The target is a MoaD/ThiS family protein from the Terrabacteria group, or possibly one domain of it. Its site brings together a short helix near the N-terminus, a phenylalanine in a central loop, and a strand and loop near the C-terminus. The binder is a helical miniprotein of 83 residues.

Target sequence: MPTVYLPAPLRRLTGGASRVEVPPGTVADVLRALDERFPGMRAQLCDEDGSVRAFINVFVNGSEIRTLQGPQTPVGESDEVSIIPAMAGGSTRRSLCP

Starting binder: SKEEKEIEELAKELLRDGPKAGPSYLDEKFEKLKEIIKNGGDPDKLRSVMSRIVEITDDEDYKAMLKMYFDELLYYIDILESQ

Structure prediction before any mutation:
Amino acid sequence: MPTVYLPAPLRRLTGGASRVEVPPGTVADVLRALDERFPGMRAQLCDEDGSVRAFINVFVNGSEIRTLQGPQTPVGESDEVSIIPAMAGGSTRRSLCP
Amino acid sequence: SKEEKEIEELAKELLRDGPKAGPSYLDEKFEKLKEIIKNGGDPDKLRSVMSRIVEITDDEDYKAMLKMYFDELLYYIDILESQ
């Protein structure tokens, strides 16, 4: 099962665990599985329209998903997903459309 | 007090350096704030200072990120005060 690394401010939702295992799928599937297992997770990671918040960076094996297939990026059995709050690589304000 | 000065200094660092810092920066700073409270720092001072820096932060993405960390810190403080 792929492993998801969770940032410190979300660990109160997992009971203190910094890493959890979820079923493989797309990143969207992974985020849904996290919210089903840990209520409140989607509210922390996503805006009201369901998109990932701009300051939340999701990595699959060290590659940020916005450079890949976004929420449709595949996550395999041996992959590592990292969820890291950070400003987008030090860039200024973004005005990107979804 | 020493704790109050540490809180003020961390708040200044968060405003100045946080928007451009690397991934672990906020984790580290907020752990320091938790330690200050655990060691007797005034939670009301912390709430006041942190609310102020969130309010005056212009970058909406950074403001939202600070709120995420601050909410977790408030949860930690609530646990300490309930004991």

At the start, the binder docks mainly through helix 4, whose M65, M68 and Y69 cover a nonpolar patch that includes the target's P9, F55 and P85. Every structure and every effect on binding here comes from a computer model, and none has been measured. Each step mutates the best design so far and is compared with it.

## Step 1: E6Q

What does E6Q do to the binder's first helix?

Prediction: Binding is essentially unchanged. Neither glutamate nor glutamine makes a lasting contact with the target here, so removing the charge appears to matter little. The starting design stays.

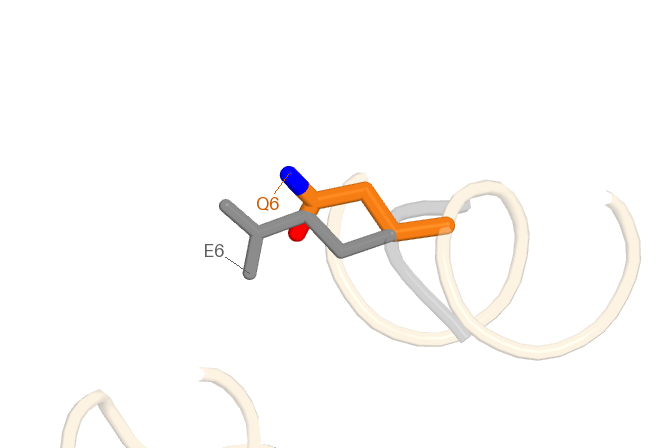
E6Q, with the old side chain in gray and the new one in orange; target residues are blue in these close-ups, but none is near enough to appear here. Each close-up shows one of several predicted models, with close polar atoms joined by dashes; the text counts only contacts that most of the models share.

## Step 2: A21G

How does the binder respond to A21G, in a loop?

Prediction: The variant is expected to be a weaker binder. A21 has no regular contact with the target, yet with glycine the model cannot place the binder reliably. Extra loop flexibility is a possible cause, but the contacts offer no explanation.

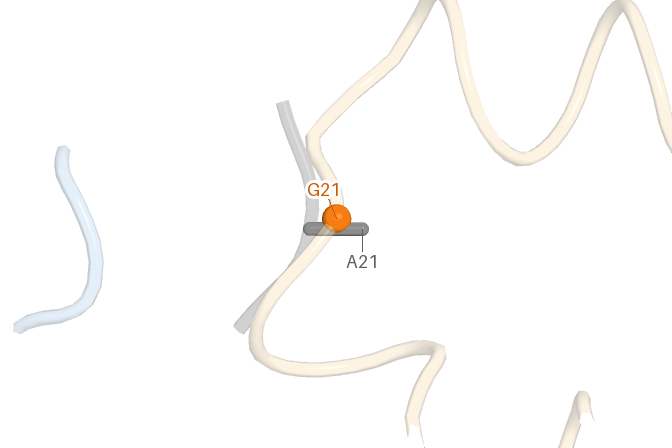
A21G, laid onto the earlier design's pose, with no target residue close enough to draw.

## Step 3: A64V

What follows from A64V, which enlarges a side chain on helix 4?

Prediction: It is predicted to bind worse. A64 rests against the target's F55, and the valine variant has no dependable docking. Valine may crowd the aromatic ring, and its branching also suits a helix less well. Alanine stays.

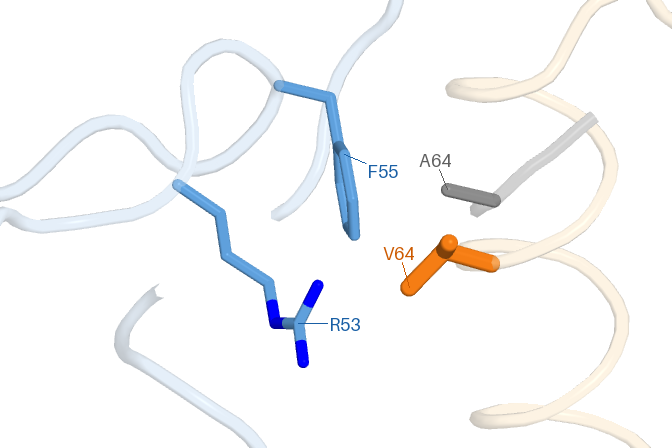
A64V beside the target's R53 and F55.

## Step 4: R52E

What happens when R52E reverses a charge on helix 3?

Prediction: A much stronger binder is expected. Neither residue holds a contact with the target, but the binder settles into a different position. On helix 1, its L10 now meets the target's A8 and P9, and its E13 meets P7, while its M65 loses touch with A86.

The benefit seems indirect, perhaps through altered helix packing or a better charge match to the site's arginines. R52E is carried forward.

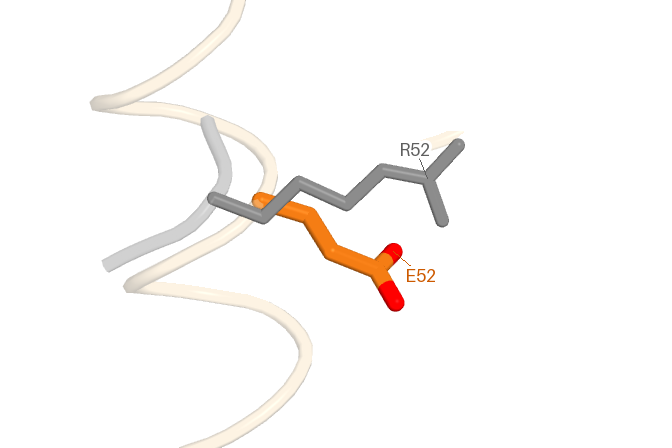
R52E, with no target residue near enough to be shown.

## Step 5: E13M + D17W + Y76W

How does E13M + D17W + Y76W fare, with large nonpolar side chains on helices 1 and 4?

Prediction: This variant is predicted to bind far worse. The binder's E13 lies against the target's P7 and A8, hydrogen-bonds to the A8 backbone and forms a salt bridge with R11. D17 grazes the target's M87 and A88, and Y76 leans on R12.

The variant cannot be docked with certainty. Methionine cannot reproduce the polar bonds and the tryptophans may not fit, but these effects can't be separated.

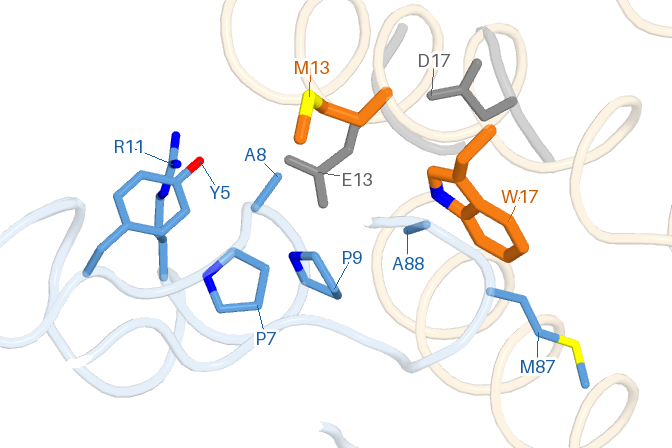
E13M + D17W, with target residues including P7, A8, R11, M87 and A88.

## Step 6: V49I

What is the effect of V49I, one extra carbon on helix 3?

Prediction: The binder is expected to be much weaker. Neither side chain engages the target, but the binder moves and its E13 loses the salt bridge to the target's R11. Isoleucine may disturb the packing between helices, though the contacts hardly account for so large a change.

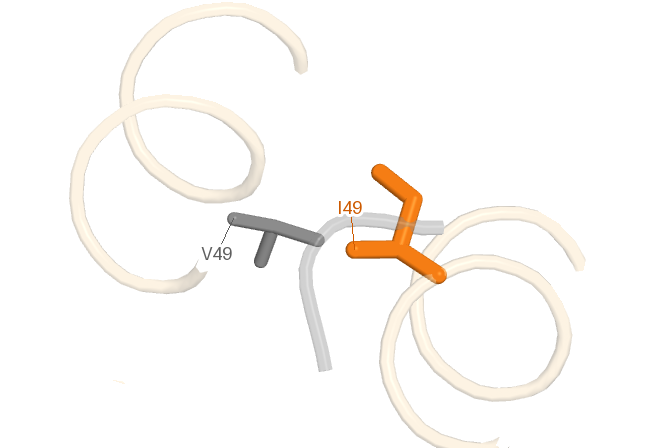
V49I, with no target residue within drawing range.

## Step 7: D17G + Y69N + E72W

Where does D17G + Y69N + E72W take the design?

Prediction: It is predicted to bind much worse. Beforehand, the binder's Y69 lies across the target's P9 and P85, and E72 touches P9 while pairing with R12. D17 is only marginally involved. Afterward, no reliable complex emerges.

Aromatic rings sit well against proline, and a carboxylate complements arginine. Losing either match could hurt, as could glycine in helix 1.

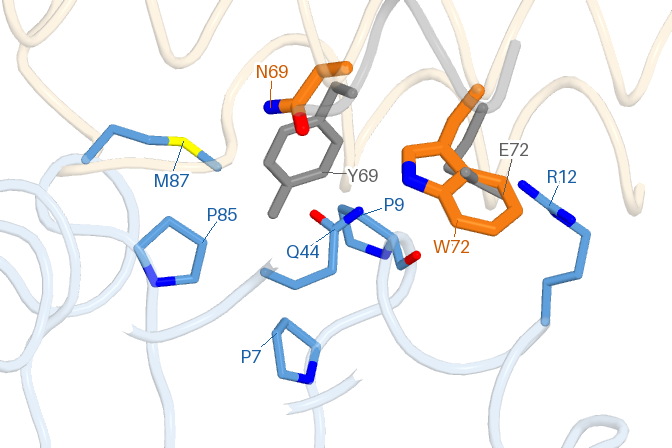
Y69N + E72W, overlaid on the earlier pose, with target residues including P9, R12 and P85.

## Step 8: E13Q

What does E13Q alone do on helix 1?

Prediction: The result is a weaker predicted binder. Glutamine keeps the contact with the target's A8 and the hydrogen bond to its backbone, but gives up P7 and the salt bridge with R11. The binder's E6 pairs with R11 instead, apparently without making up the difference. Glutamate seems to offer more here than the hydrogen bond alone.

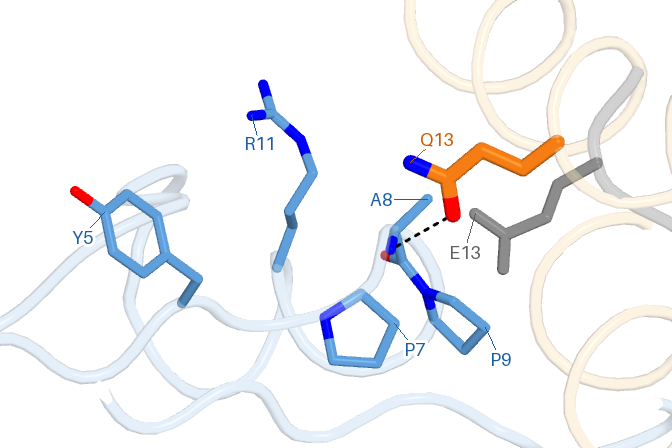
E13Q near the target's P7, A8, P9 and R11.

## Step 9: M68H + Y69Q + E72K

What comes of rewriting the middle of helix 4 with M68H + Y69Q + E72K?

Prediction: A far weaker binder is expected. The binder's M68 nestles among the target's P9, L10, F55 and I56, with Y69 on the prolines and E72 paired with R12. The variant's placement is uncertain.

Histidine and glutamine bring polar groups to a greasy surface, and lysine puts a positive charge where R12 had an acidic partner. Any of these could contribute.

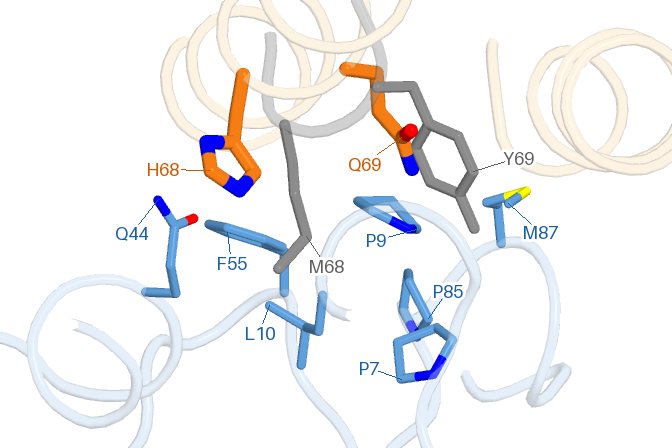
M68H + Y69Q, laid onto the earlier pose, with target residues including P9, L10, F55 and P85.

## Step 10: L10Y + M65R + E72A

How do helices 1 and 4 take L10Y + M65R + E72A?

Prediction: The design is predicted to bind far worse. The binder's L10 sits against the target's A8 and P9, M65 against F55 and M87, and E72 against P9 and R12. With the mutations, the model finds no convincing arrangement.

Tyrosine may be too bulky, arginine brings charge to a nonpolar patch, and alanine cannot form a salt bridge. The blame can't be assigned to any one.

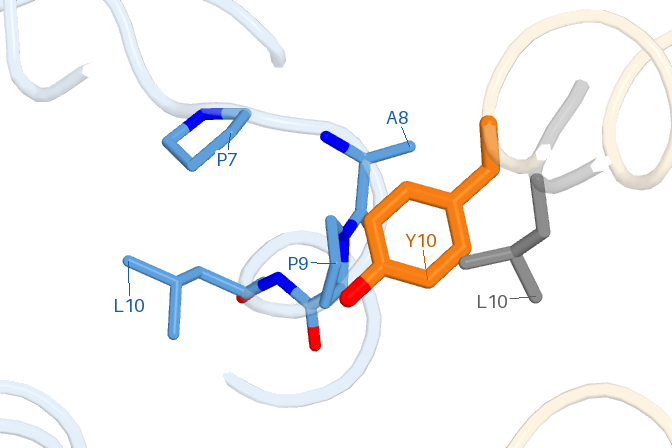
L10Y, superimposed on the earlier pose, near the target's P7, A8, P9 and L10.

## Step 11: D17L + A21G + I79E

What about D17L + A21G + I79E, spread over helix 1, a loop and helix 4?

Prediction: This combination is predicted to bind better. D17 skims the target's M87 and A88, whereas L17 skims I84 and P85. Glycine at 21 reduces alanine's contact with M87 to a light touch, and position 79 stays clear of the target. Elsewhere, the binder's M65 regains A86, M68 loses F55, and E13 loses its salt bridge with R11, which therefore seems dispensable.

Leucine may suit this nonpolar edge better than aspartate, but no mutation can take the credit alone. A21G was unfavorable by itself in the starting design, so context may matter. All three are carried forward.

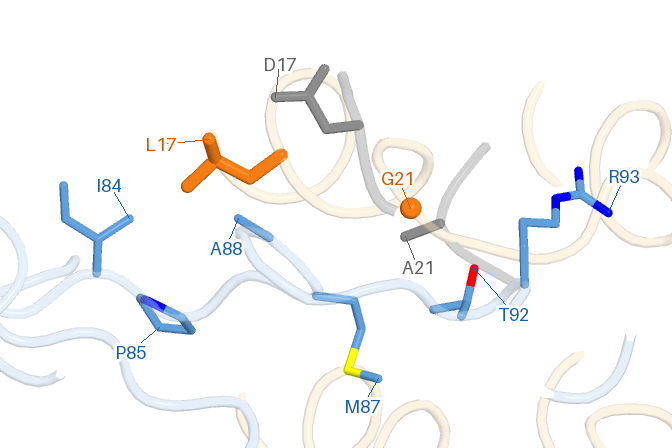
D17L + A21G, with target residues including I84, P85, M87 and A88.

## Step 12: Y76K

What does Y76K do toward the end of helix 4?

Prediction: It is expected to make a much weaker binder. Tyrosine and lysine both only brush the target's R12, but other contacts rearrange. The binder's M68 trades the target's L10 and P85 for F55, E13 loses P7, and E72 presses against R12. Repulsion between lysine and R12 might unsettle the interface, or the tyrosine ring may support the binder's own structure.

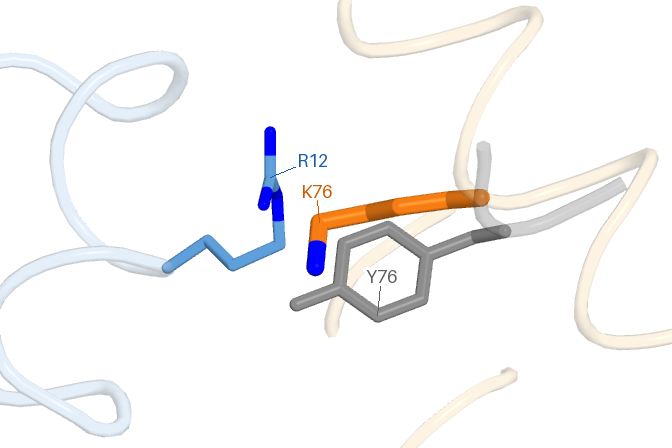
Y76K next to the target's R12.

## Step 13: M68V

How does M68V, a shorter nonpolar side chain on helix 4, compare?

Prediction: The valine variant is predicted to bind much worse. Methionine reaches the target's P9, L10, I56 and P85. Valine keeps P9 and picks up F55 but misses the rest. Being hydrophobic is apparently not enough here, and the side chain probably needs length too.

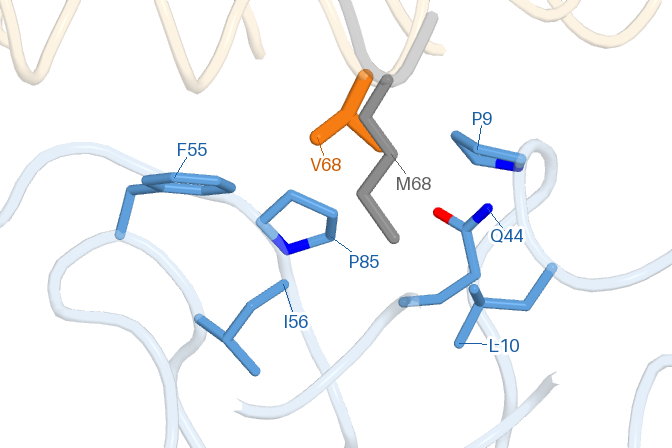
M68V among the target's P9, L10, F55, I56 and P85.

## Step 14: M65I

What happens with M65I, one turn earlier on the same helix?

Prediction: A far weaker binder is expected. Isoleucine retains methionine's contacts with the target's F55, P85 and M87 but misses A86. The binder's D61 also loses M87 and its M68 loses P85, although L17 gains M87. Branching right next to the backbone may keep helix 4 from seating as closely.

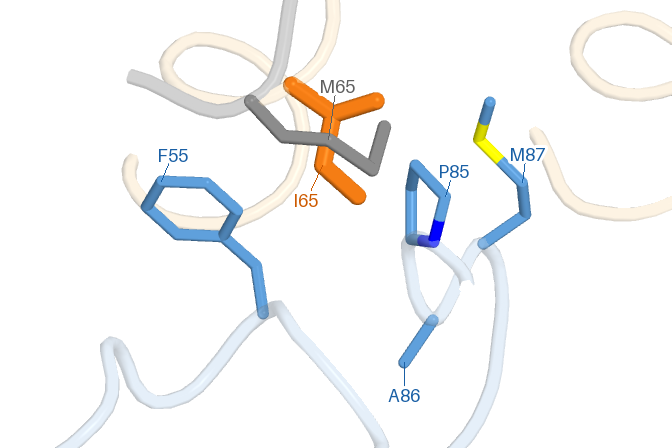
M65I against the target's F55, P85, A86 and M87.

## Step 15: M65L

And what does M65L do at that position?

Prediction: It is predicted to bind about as well as the best design so far. Like methionine, leucine touches the target's F55, P85, A86 and M87. Since leucine and isoleucine are isomers, shape appears to matter more than volume, and the sulfur seems unnecessary. With no clear gain, methionine stays.

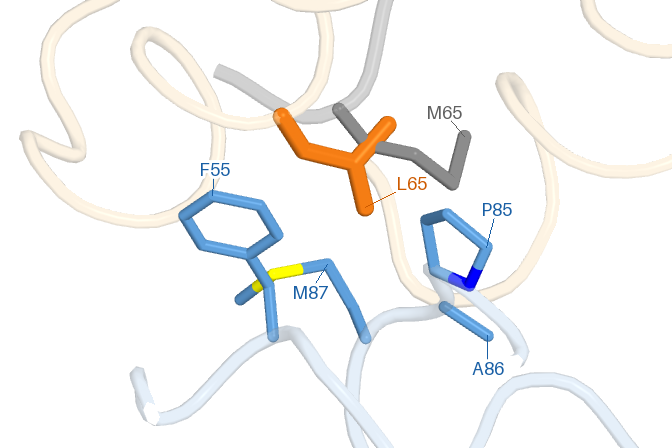
M65L against the target's F55, P85, A86 and M87.

## Step 16: E13R + M65G + M68K

How does the design respond to E13R + M65G + M68K?

Prediction: The variant is predicted to bind far worse. The binder's E13 bonds to the target's A8 backbone, while M65 and M68 together cover the patch from P9 to M87. The mutated binder has no trustworthy docking.

Arginine could repel the target's R11, glycine removes a packing side chain, and lysine could bury a charge. Their separate costs are unknown.

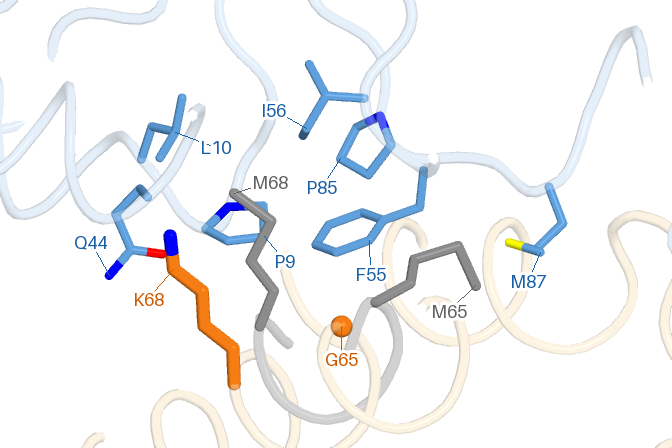
M65G + M68K, placed on the earlier pose, with target residues including P9, F55, I56, P85 and M87.

## Step 17: M65W

What does M65W bring to helix 4?

Prediction: Tryptophan is expected to give a weaker binder. It keeps methionine's contacts with the target's F55, P85 and A86 and adds a hydrogen bond to the P85 backbone, but loses M87. The new bond apparently does not repay the poorer fit of a large, rigid ring.

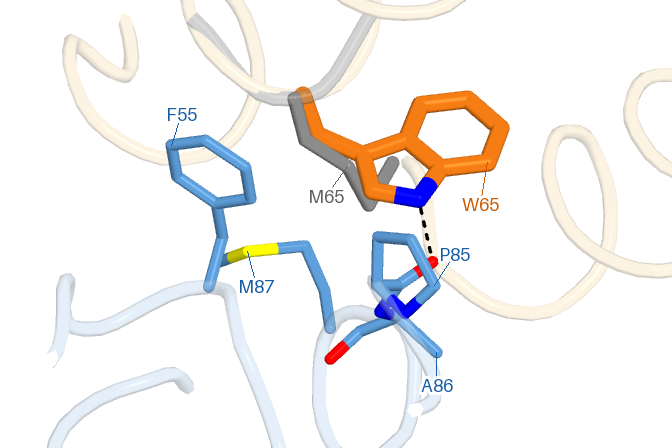
M65W with the target's F55, P85, A86 and M87.

## Step 18: L10M + E13P + D61A

What is the outcome of L10M + E13P + D61A, on helices 1 and 4?

Prediction: It is predicted to bind much worse. The binder's L10 and E13 hold the target's P7 to P9 stretch, and D61 lies against M87. The variant's position on the target is unresolved. Proline could kink helix 1 and cannot make glutamate's hydrogen bond to A8, but the other mutations may also contribute.

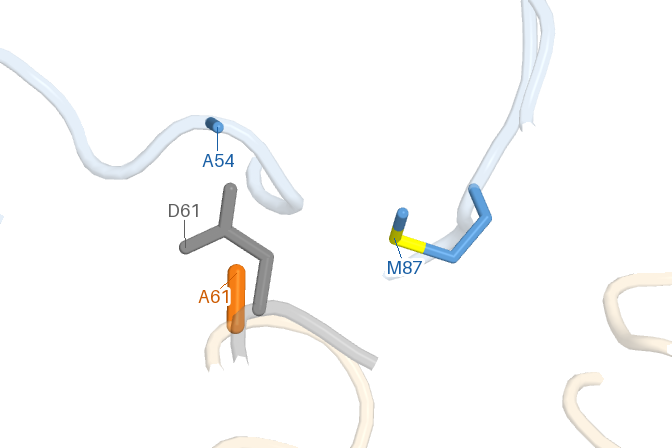
D61A, laid onto the earlier pose, near the target's A54 and M87.

## What the target wants

The best design overall comes from step 11 and carries D17L + A21G + R52E + I79E. It is predicted to bind far better than the starting design, with a confidently modelled interface.

Final binder: SKEEKEIEELAKELLRLGPKGGPSYLDEKFEKLKEIIKNGGDPDKLRSVMSEIVEITDDEDYKAMLKMYFDELLYYIDELESQ

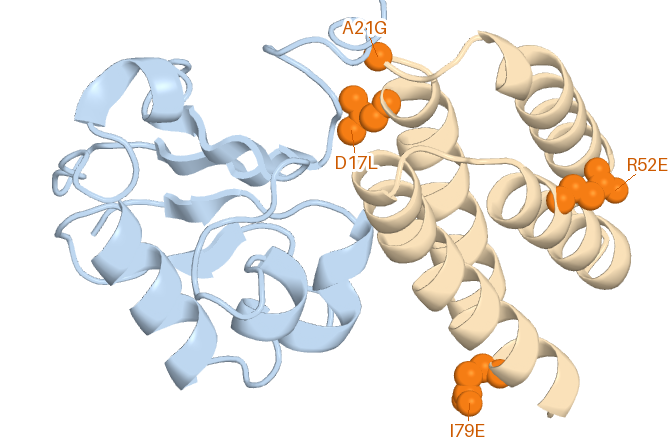
The final complex, with the target in pale blue, the binder in pale orange and the side chains that differ from the start as orange spheres.

The predictions favor a nonpolar center on helix 4. Position 65 suits methionine or leucine, lying across the target's F55, P85, A86 and M87. Position 68 favors methionine's long reach to P9, L10, I56 and P85, and position 64 a small alanine beside F55. The binder's Y69 covers the prolines, and D61 and Y62 flank M87, though none of these is tested alone.

Around that center, the favored design meets the target's arginines with acids: E72 pairs with R12, which Y75 also touches, and E9 pairs with R11. On helix 1, L10 rests on the target's A8 and P9, and position 13 prefers glutamate, bonded to the A8 backbone.

The predictions argue against valine at 64 or 68, isoleucine or tryptophan at 65, lysine at 76, and combinations that make the center polar. Positions away from the interface deserve care too: on helix 3, the model strongly favors valine over isoleucine at 49 and glutamate over arginine at 52.